# Tuning a nanobody against a biphenyl 2,3-dioxygenase

The target, a Dehalococcoidia bacterium biphenyl 2,3-dioxygenase (possibly just one domain), is: MSEKTDGEIPFTPVGPADMLKPGESAIIEIEDDSIVLVNLRDGYFAIENRCSHDDGPLGQGRLVGYEIDCPRHGAKFDVRDGAAKSLPAFRPVASFPVRYNEDTDEIEVQYKKPEPPKVIEDPRGFNFNFS

The starting nanobody, numbered sequentially along its chain, is: QVQLQESGGGLVQAGGSLRLSCAASAAISSFKVVGWYRQAPGKERAAAAAANSGGVRQAADSVKGRFTISRDNAKNTVYLQMNSLKPEDTAVYYCAAGETFSFRGGYWGQGTQVTVSS

The site spans the target's Pro13 to Met19, Glu24 to Glu31, and Asp103 to Glu106, and the binder meets it mainly with CDR2 and CDR3. The structures and the effect of each substitution are all computed, not measured. Every variant is built on, and compared with, the best design so far.

## CDR2 and the strand carrying Glu29

The first variant changes Asn52 to Leu, Gly55 to Asn, Val56 to Gly and Arg57 to Lys. Asn52 grazes target Pro13, Gly55 makes a backbone hydrogen bond with target Glu31, and Val56 rests on target Val14. Arg57 holds target Glu29 by both a backbone hydrogen bond and a salt bridge. With these substitutions, the binder is predicted to bind far more loosely. No reliable pose emerges, perhaps because so much of CDR2's contact surface changes at once.

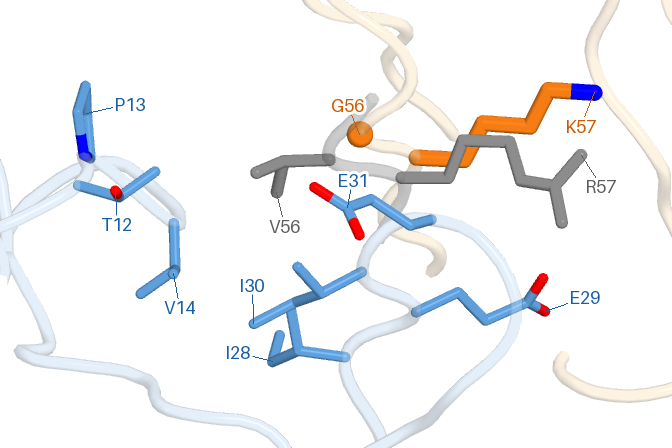
Val56 to Gly and Arg57 to Lys overlaid on the earlier pose near Val14 and Glu29, with old side chains gray, new ones orange and target residues blue. The close-ups each come from a single predicted structure, whose polar contacts are dashed; some don't hold up in repeat predictions, and the text doesn't count them.

Next come Ser53 to Asn and, in CDR3, Gly105 to Pro, neither residue having a steady target contact. In this variant, the modelled interaction is weakened. The binder docks differently, with Pro105 on target Phe128 and Asn53 brushing target Asp81 and Ala83. Proline may restrict a loop shape that glycine allows.

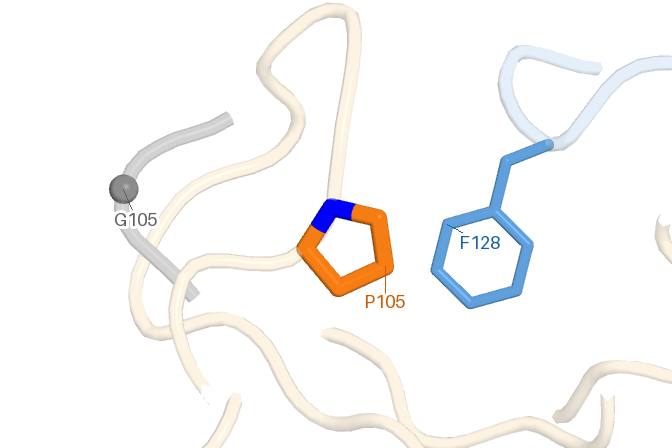
Gly105 to Pro beside target Phe128, with the old binder overlaid on the new pose.

The binder is then altered by Gly55 to Trp and Arg57 to Ile, the two residues bonded to the target's backbone at Glu31 and Glu29. Its predicted grip is greatly loosened. There is no dependable pose, and two greasy side chains may be a poor match for this acidic edge.

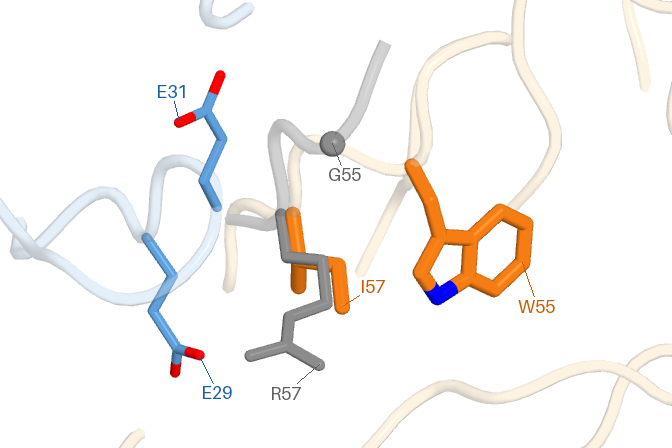
Arg57 to Ile and Gly55 to Trp overlaid on the earlier pose near target Glu29 and Glu31.

Another variant combines Arg57 to Tyr, Gln58 to Met, Phe101 to Tyr and Ser102 to Pro. Arg57 pairs with target Glu29, while Gln58 and Ser102 touch the target lightly. Phe101 covers target Pro13 to Pro16 and makes a backbone hydrogen bond to target Glu106. Binding is expected to be far looser. The complex is too uncertain to read, and with both loops disturbed no single substitution can be blamed.

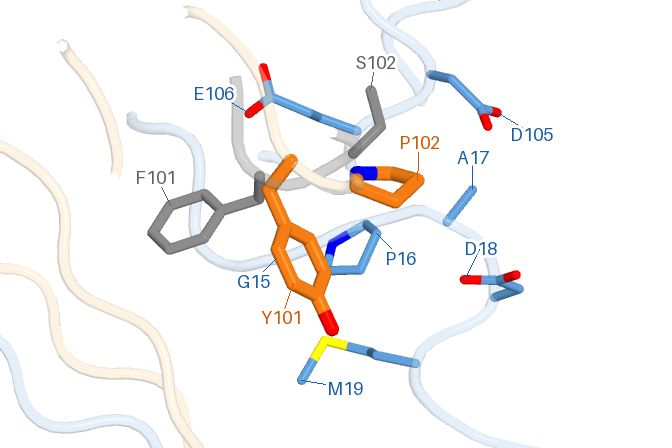
Phe101 to Tyr and Ser102 to Pro overlaid on the earlier pose near target Pro16 and Glu106.

Gly55 to Ala, Val56 to Ile, Arg57 to Lys and Ser102 to Glu follow. The first three face target Glu31, Val14 and Glu29, and Ser102 skims target Pro16 and Thr104. The computed interaction is greatly weakened, with no convincing pose. Glu102 brings negative charge toward an acidic loop, and Ala55 may limit the backbone's freedom.

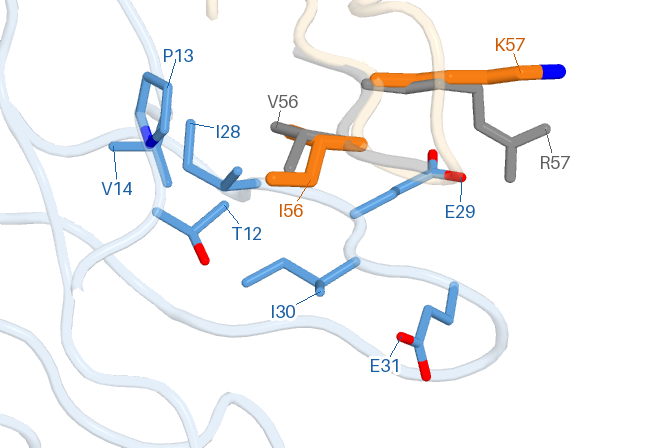
Val56 to Ile and Arg57 to Lys overlaid on the earlier pose near target Val14 and Glu29.

## The surface around Pro16 and Met19

The binder is altered by Gln58 to Phe and Gly105 to Asp. Gln58 lies loosely over target Val14, Gly15, Pro16, Met19 and Ile28, while Gly105 has no steady contact. The predicted grip is greatly tightened, and this becomes the best design so far.

Phe58 packs against target Gly15, Pro16, Met19 and Ile28. Asp105 makes no steady contact, so the likelier cause is a nonpolar ring replacing a polar amide on a hydrophobic patch. Val56 also reaches target Ile30, and binder Asp61 settles against the like-charged target Glu24. Gly55 loses its hydrogen bond, and binder Lys64 leaves target Ile27.

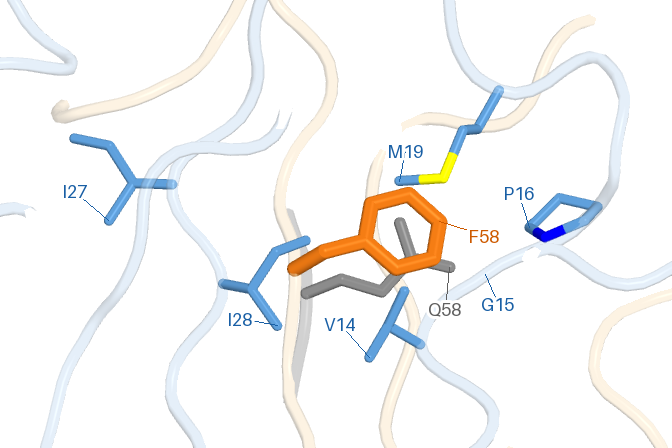
Gln58 to Phe among target Pro16, Met19 and Ile28.

Next are Val33 to Ala in CDR1, Gly55 to Asn, Val56 to Gly and Phe58 to Tyr. Val33 has no steady contact, Gly55 grazes target Glu29 and Ile30, Val56 packs on target Val14 and Ile30, and Phe58 covers the hydrophobic patch. The binder is predicted to bind far more loosely and finds no reliable pose. Removing the side chain at 56 plausibly costs useful packing.

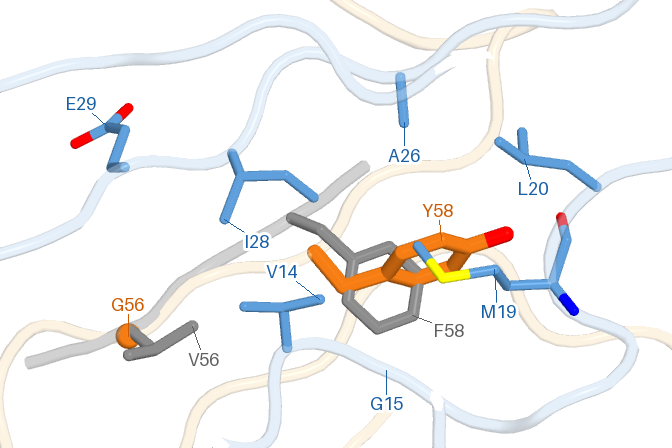
Phe58 to Tyr and Val56 to Gly overlaid on the earlier pose near target Val14, Met19 and Ile28.

## CDR3 and its neighboring loops

In CDR3, Thr100 goes to Arg and Asp105 to Asn. Thr100 leans on target Thr104 and Glu106, whereas the binder's Asp105 has no steady partner. The modelled interaction is roughly preserved, and the variant is not kept. Arg100 packs only on target Thr104, forming no salt bridge, and Ser102 loses a hydrogen bond to that residue's backbone. The charge at binder position 105 seems to matter little.

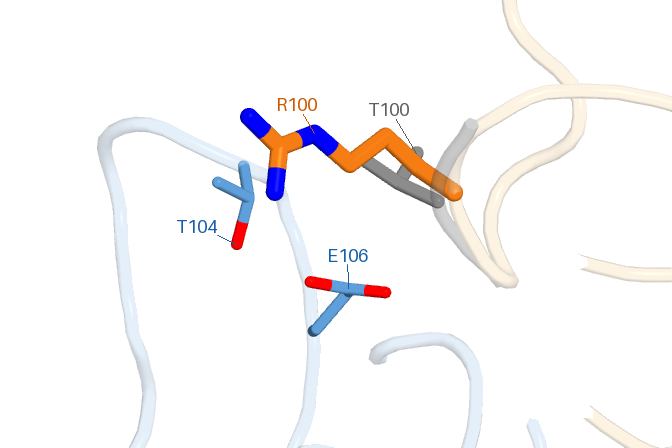
Thr100 to Arg beside target Thr104 and Glu106.

The binder is next altered by Gly55 to Glu, at the edge of target Glu29 and Ile30, and Phe101 to Met, over target Pro13 to Pro16 and Glu106. Its computed grip is greatly loosened, leaving no trustworthy pose. Glu55 could be repelled by the target's glutamates, and methionine lacks a flat ring to lay across this stretch.

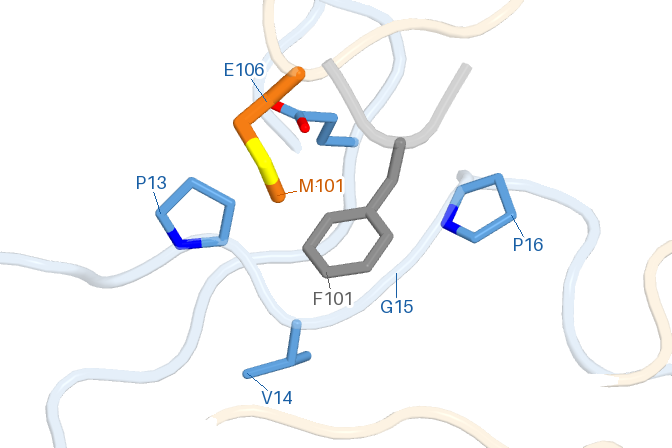
Phe101 to Met overlaid on the earlier pose near target Pro13 to Pro16 and Glu106.

Val33 to Ile and Ser53 to Gly change two residues with no steady target contact. Predicted binding is far looser, and no clear pose forms. The contacts do not explain this, though loop shape could be involved.

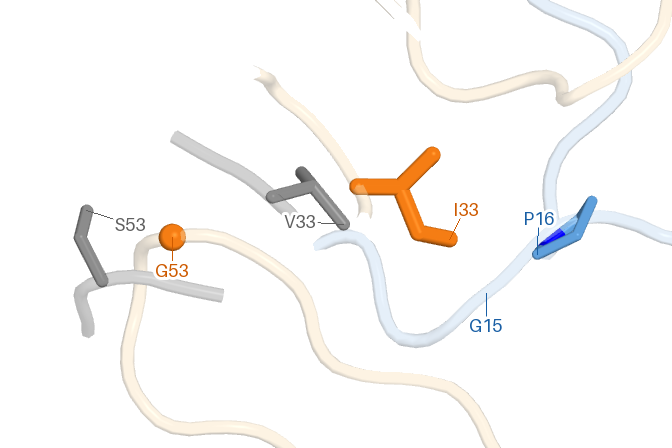
Val33 to Ile and Ser53 to Gly, with target Gly15 and Pro16.

Phe58 to Ser and Phe101 to Leu replace the two rings that share target Gly15 and Pro16. In this variant, the modelled interaction is greatly weakened. Its pose is uncertain, probably because both substitutions shrink the nonpolar surface offered to the target.

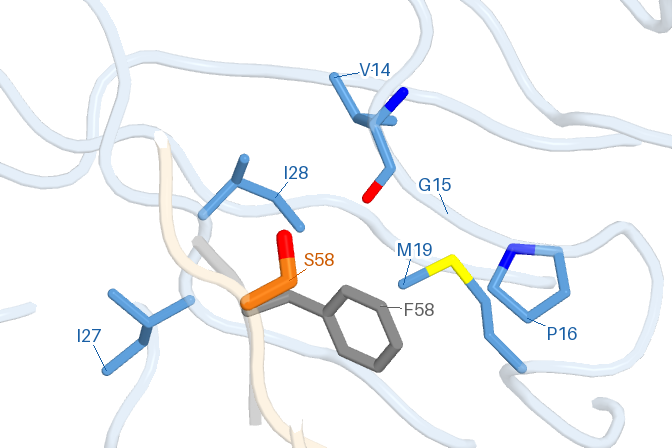
Phe58 to Ser overlaid on the earlier pose near target Pro16, Met19 and Ile28.

The binder is altered by Asn52 to Glu, Val56 to Thr, Ala59 to Ser and Phe101 to Ile. Asn52 brushes target Pro13, Ala59 brushes target Ala26 and Ile27, and Val56 and Phe101 both pack on target Val14. The expected grip is greatly loosened, with no dependable pose. Added polarity in CDR2 and loss of the CDR3 ring are both plausible causes.

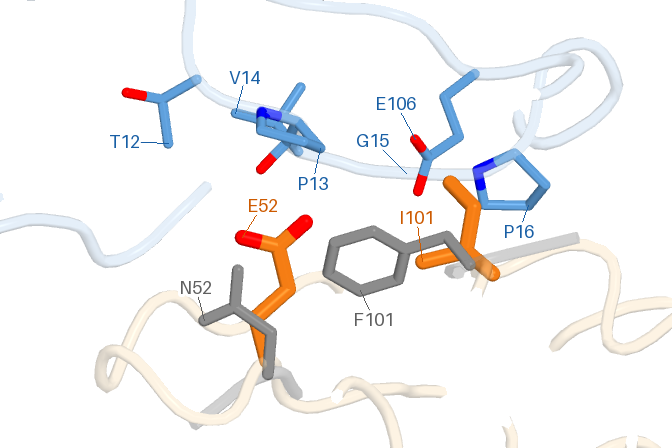
Phe101 to Ile and Asn52 to Glu overlaid on the earlier pose near target Pro13 to Pro16.

Then come Phe58 to Tyr, on the patch around target Met19, and Thr100 to Asn, against target Thr104 and Glu106. The binder is predicted to bind about as before, so the Phe58 design stays. Both new residues keep their predecessors' contacts. The patch apparently tolerates a hydroxyl on the ring, which suggests Tyr58 was not the main trouble in its earlier combination.

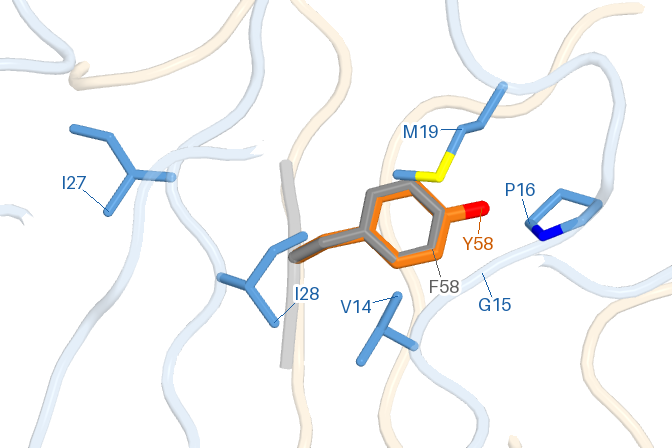
Phe58 to Tyr among target Pro16, Met19 and Ile28.

## Along the two contact loops

Gly55 to Arg and Val56 to His replace a light touch on target Glu29 and Ile30 and packing on target Val14 and Ile30. The computed interaction is greatly weakened. Arg55 only grazes target Glu29, and His56 has no steady contact. An extra positive charge apparently cannot make up for lost hydrophobic packing.

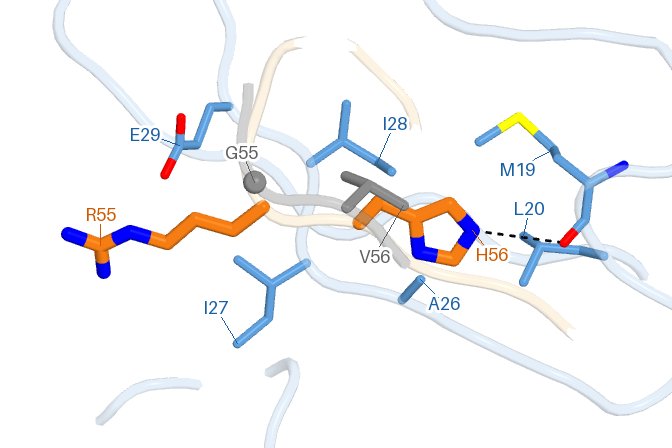
Val56 to His and Gly55 to Arg near target Ile28 and Glu29, with the old binder overlaid on the new pose.

The binder is altered by Arg57 to Phe and Ser102 to Pro. Arg57 pairs with target Glu29, and Ser102 hydrogen bonds to the backbone of target Thr104. The predicted grip is greatly loosened, and no reliable pose remains. Phenylalanine offers the glutamate no polar group, while proline removes a hydroxyl and stiffens CDR3, so either could be responsible.

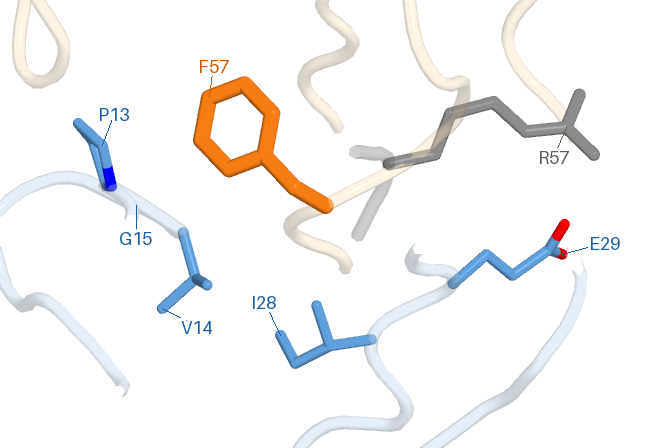
Arg57 to Phe overlaid on the earlier pose near target Glu29.

Next are Gly55 to Glu, Thr100 to Val, Ser102 to Thr and Arg104 to Ser. Gly55 skims target Glu29 and Ile30, and the other three lie along target Glu102 to Glu106, where Ser102 makes its hydrogen bond. Binding is expected to be far looser.

The pose shifts. Glu55 makes a backbone hydrogen bond with target Glu31, Val100 keeps the old contacts, Thr102 packs on target Pro16 and Asp105 instead of hydrogen bonding, and Ser104 has no steady contact. Adding an acid and removing a base probably suits this acidic site poorly.

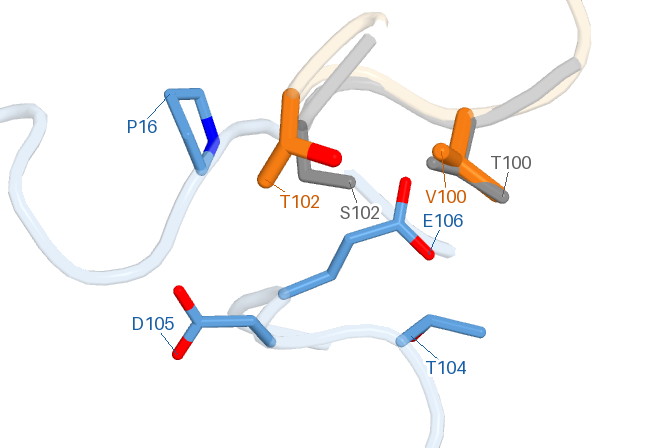
Ser102 to Thr and Thr100 to Val near target Pro16, Thr104 and Glu106.

Another variant carries Ala50 to Val, Ser53 to Asn, Val56 to Met and Phe58 to Met. Ala50 and Ser53 have no steady contact, Val56 sits on target Val14 and Ile30, and Phe58 covers target Gly15, Pro16, Met19 and Ile28. The modelled interaction is strengthened, making this the best design so far.

Met58 reaches target Val14, Met19, Ala26, Ile28 and Leu37, and Met56 packs on target Val14 and Ile28. Val50 covers target Pro16 and Met19, while Asn53 has no steady contact. Framework Ala47 and Ala60 also close on target Met19, although Asp61 and Ser102 lose hydrogen bonds to the target's backbone. Flexible methionines may reach deeper while valine covers ground the ring left, but their shares cannot be separated.

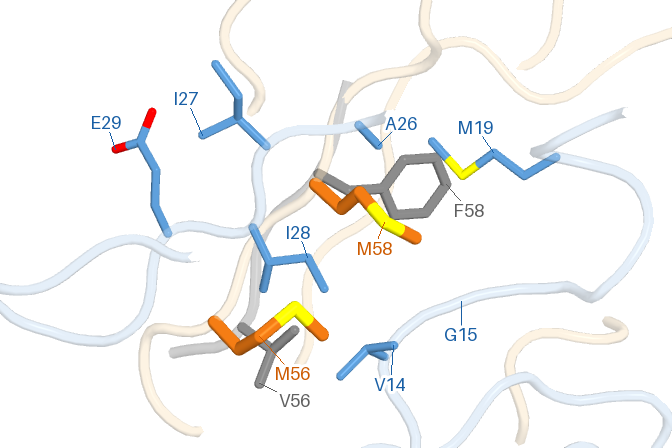
Phe58 to Met and Val56 to Met among target Val14, Met19, Ala26 and Ile28.

The binder is altered by Arg57 to His and Arg104 to Lys. Arg57 still pairs with target Glu29, and Arg104 now hydrogen bonds to the backbone of target Asp103. The predicted grip stays about as it was, and the variant is not kept. His57 retains the backbone bond and packing but loses the salt bridge, and Lys104 has no steady contact. In this design, both lost interactions seem dispensable.

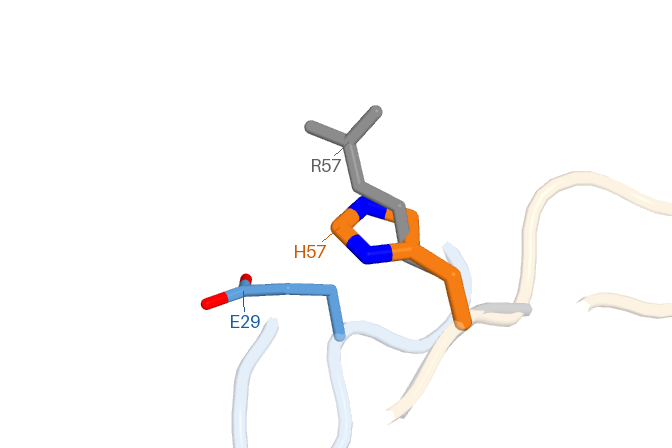
Arg57 to His beside target Glu29.

## What this target wants

The best design overall carries Val50, Asn53, Met56, Met58 and Asp105. It has a confidently modelled interface and is predicted to bind far more tightly than the start.

Its sequence is: QVQLQESGGGLVQAGGSLRLSCAASAAISSFKVVGWYRQAPGKERAAAAVANNGGMRMAADSVKGRFTISRDNAKNTVYLQMNSLKPEDTAVYYCAAGETFSFRDGYWGQGTQVTVSS

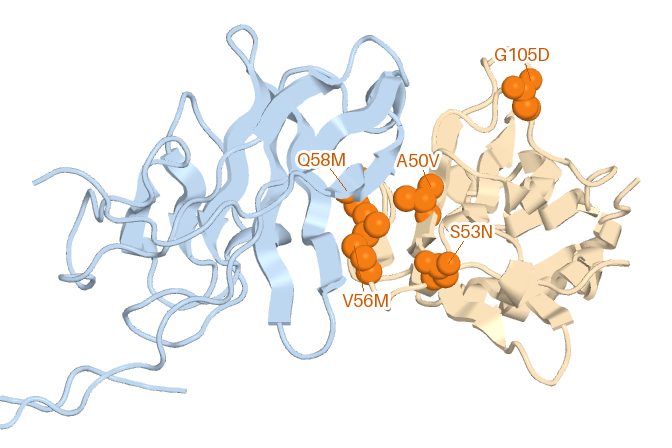
The whole final complex, with the target pale blue, the binder pale orange and side chains that differ from the start as orange spheres.

The predictions favor hydrophobic coverage of the target's Val14, Pro16, Met19 and Ile28. Binder position 58 suits a large, mostly nonpolar side chain: Phe or Tyr, or Met accompanied by Val50 and Met56. Position 57 supplies backbone pairing with target Glu29, with either Arg or His. Phe101 lies across target Pro13 to Pro16, and positions 100 and 105 allow some polar variety.

The predictions also favor keeping Gly55 and Phe101, since every variant replacing either fares far worse, although neither is ever changed alone. With the same caution, they argue against tiny or polar residues at 56, proline in CDR3, and extra acids facing the target's acidic edges. Even positions without steady contacts, such as 33 and 53, are not automatically safe to change.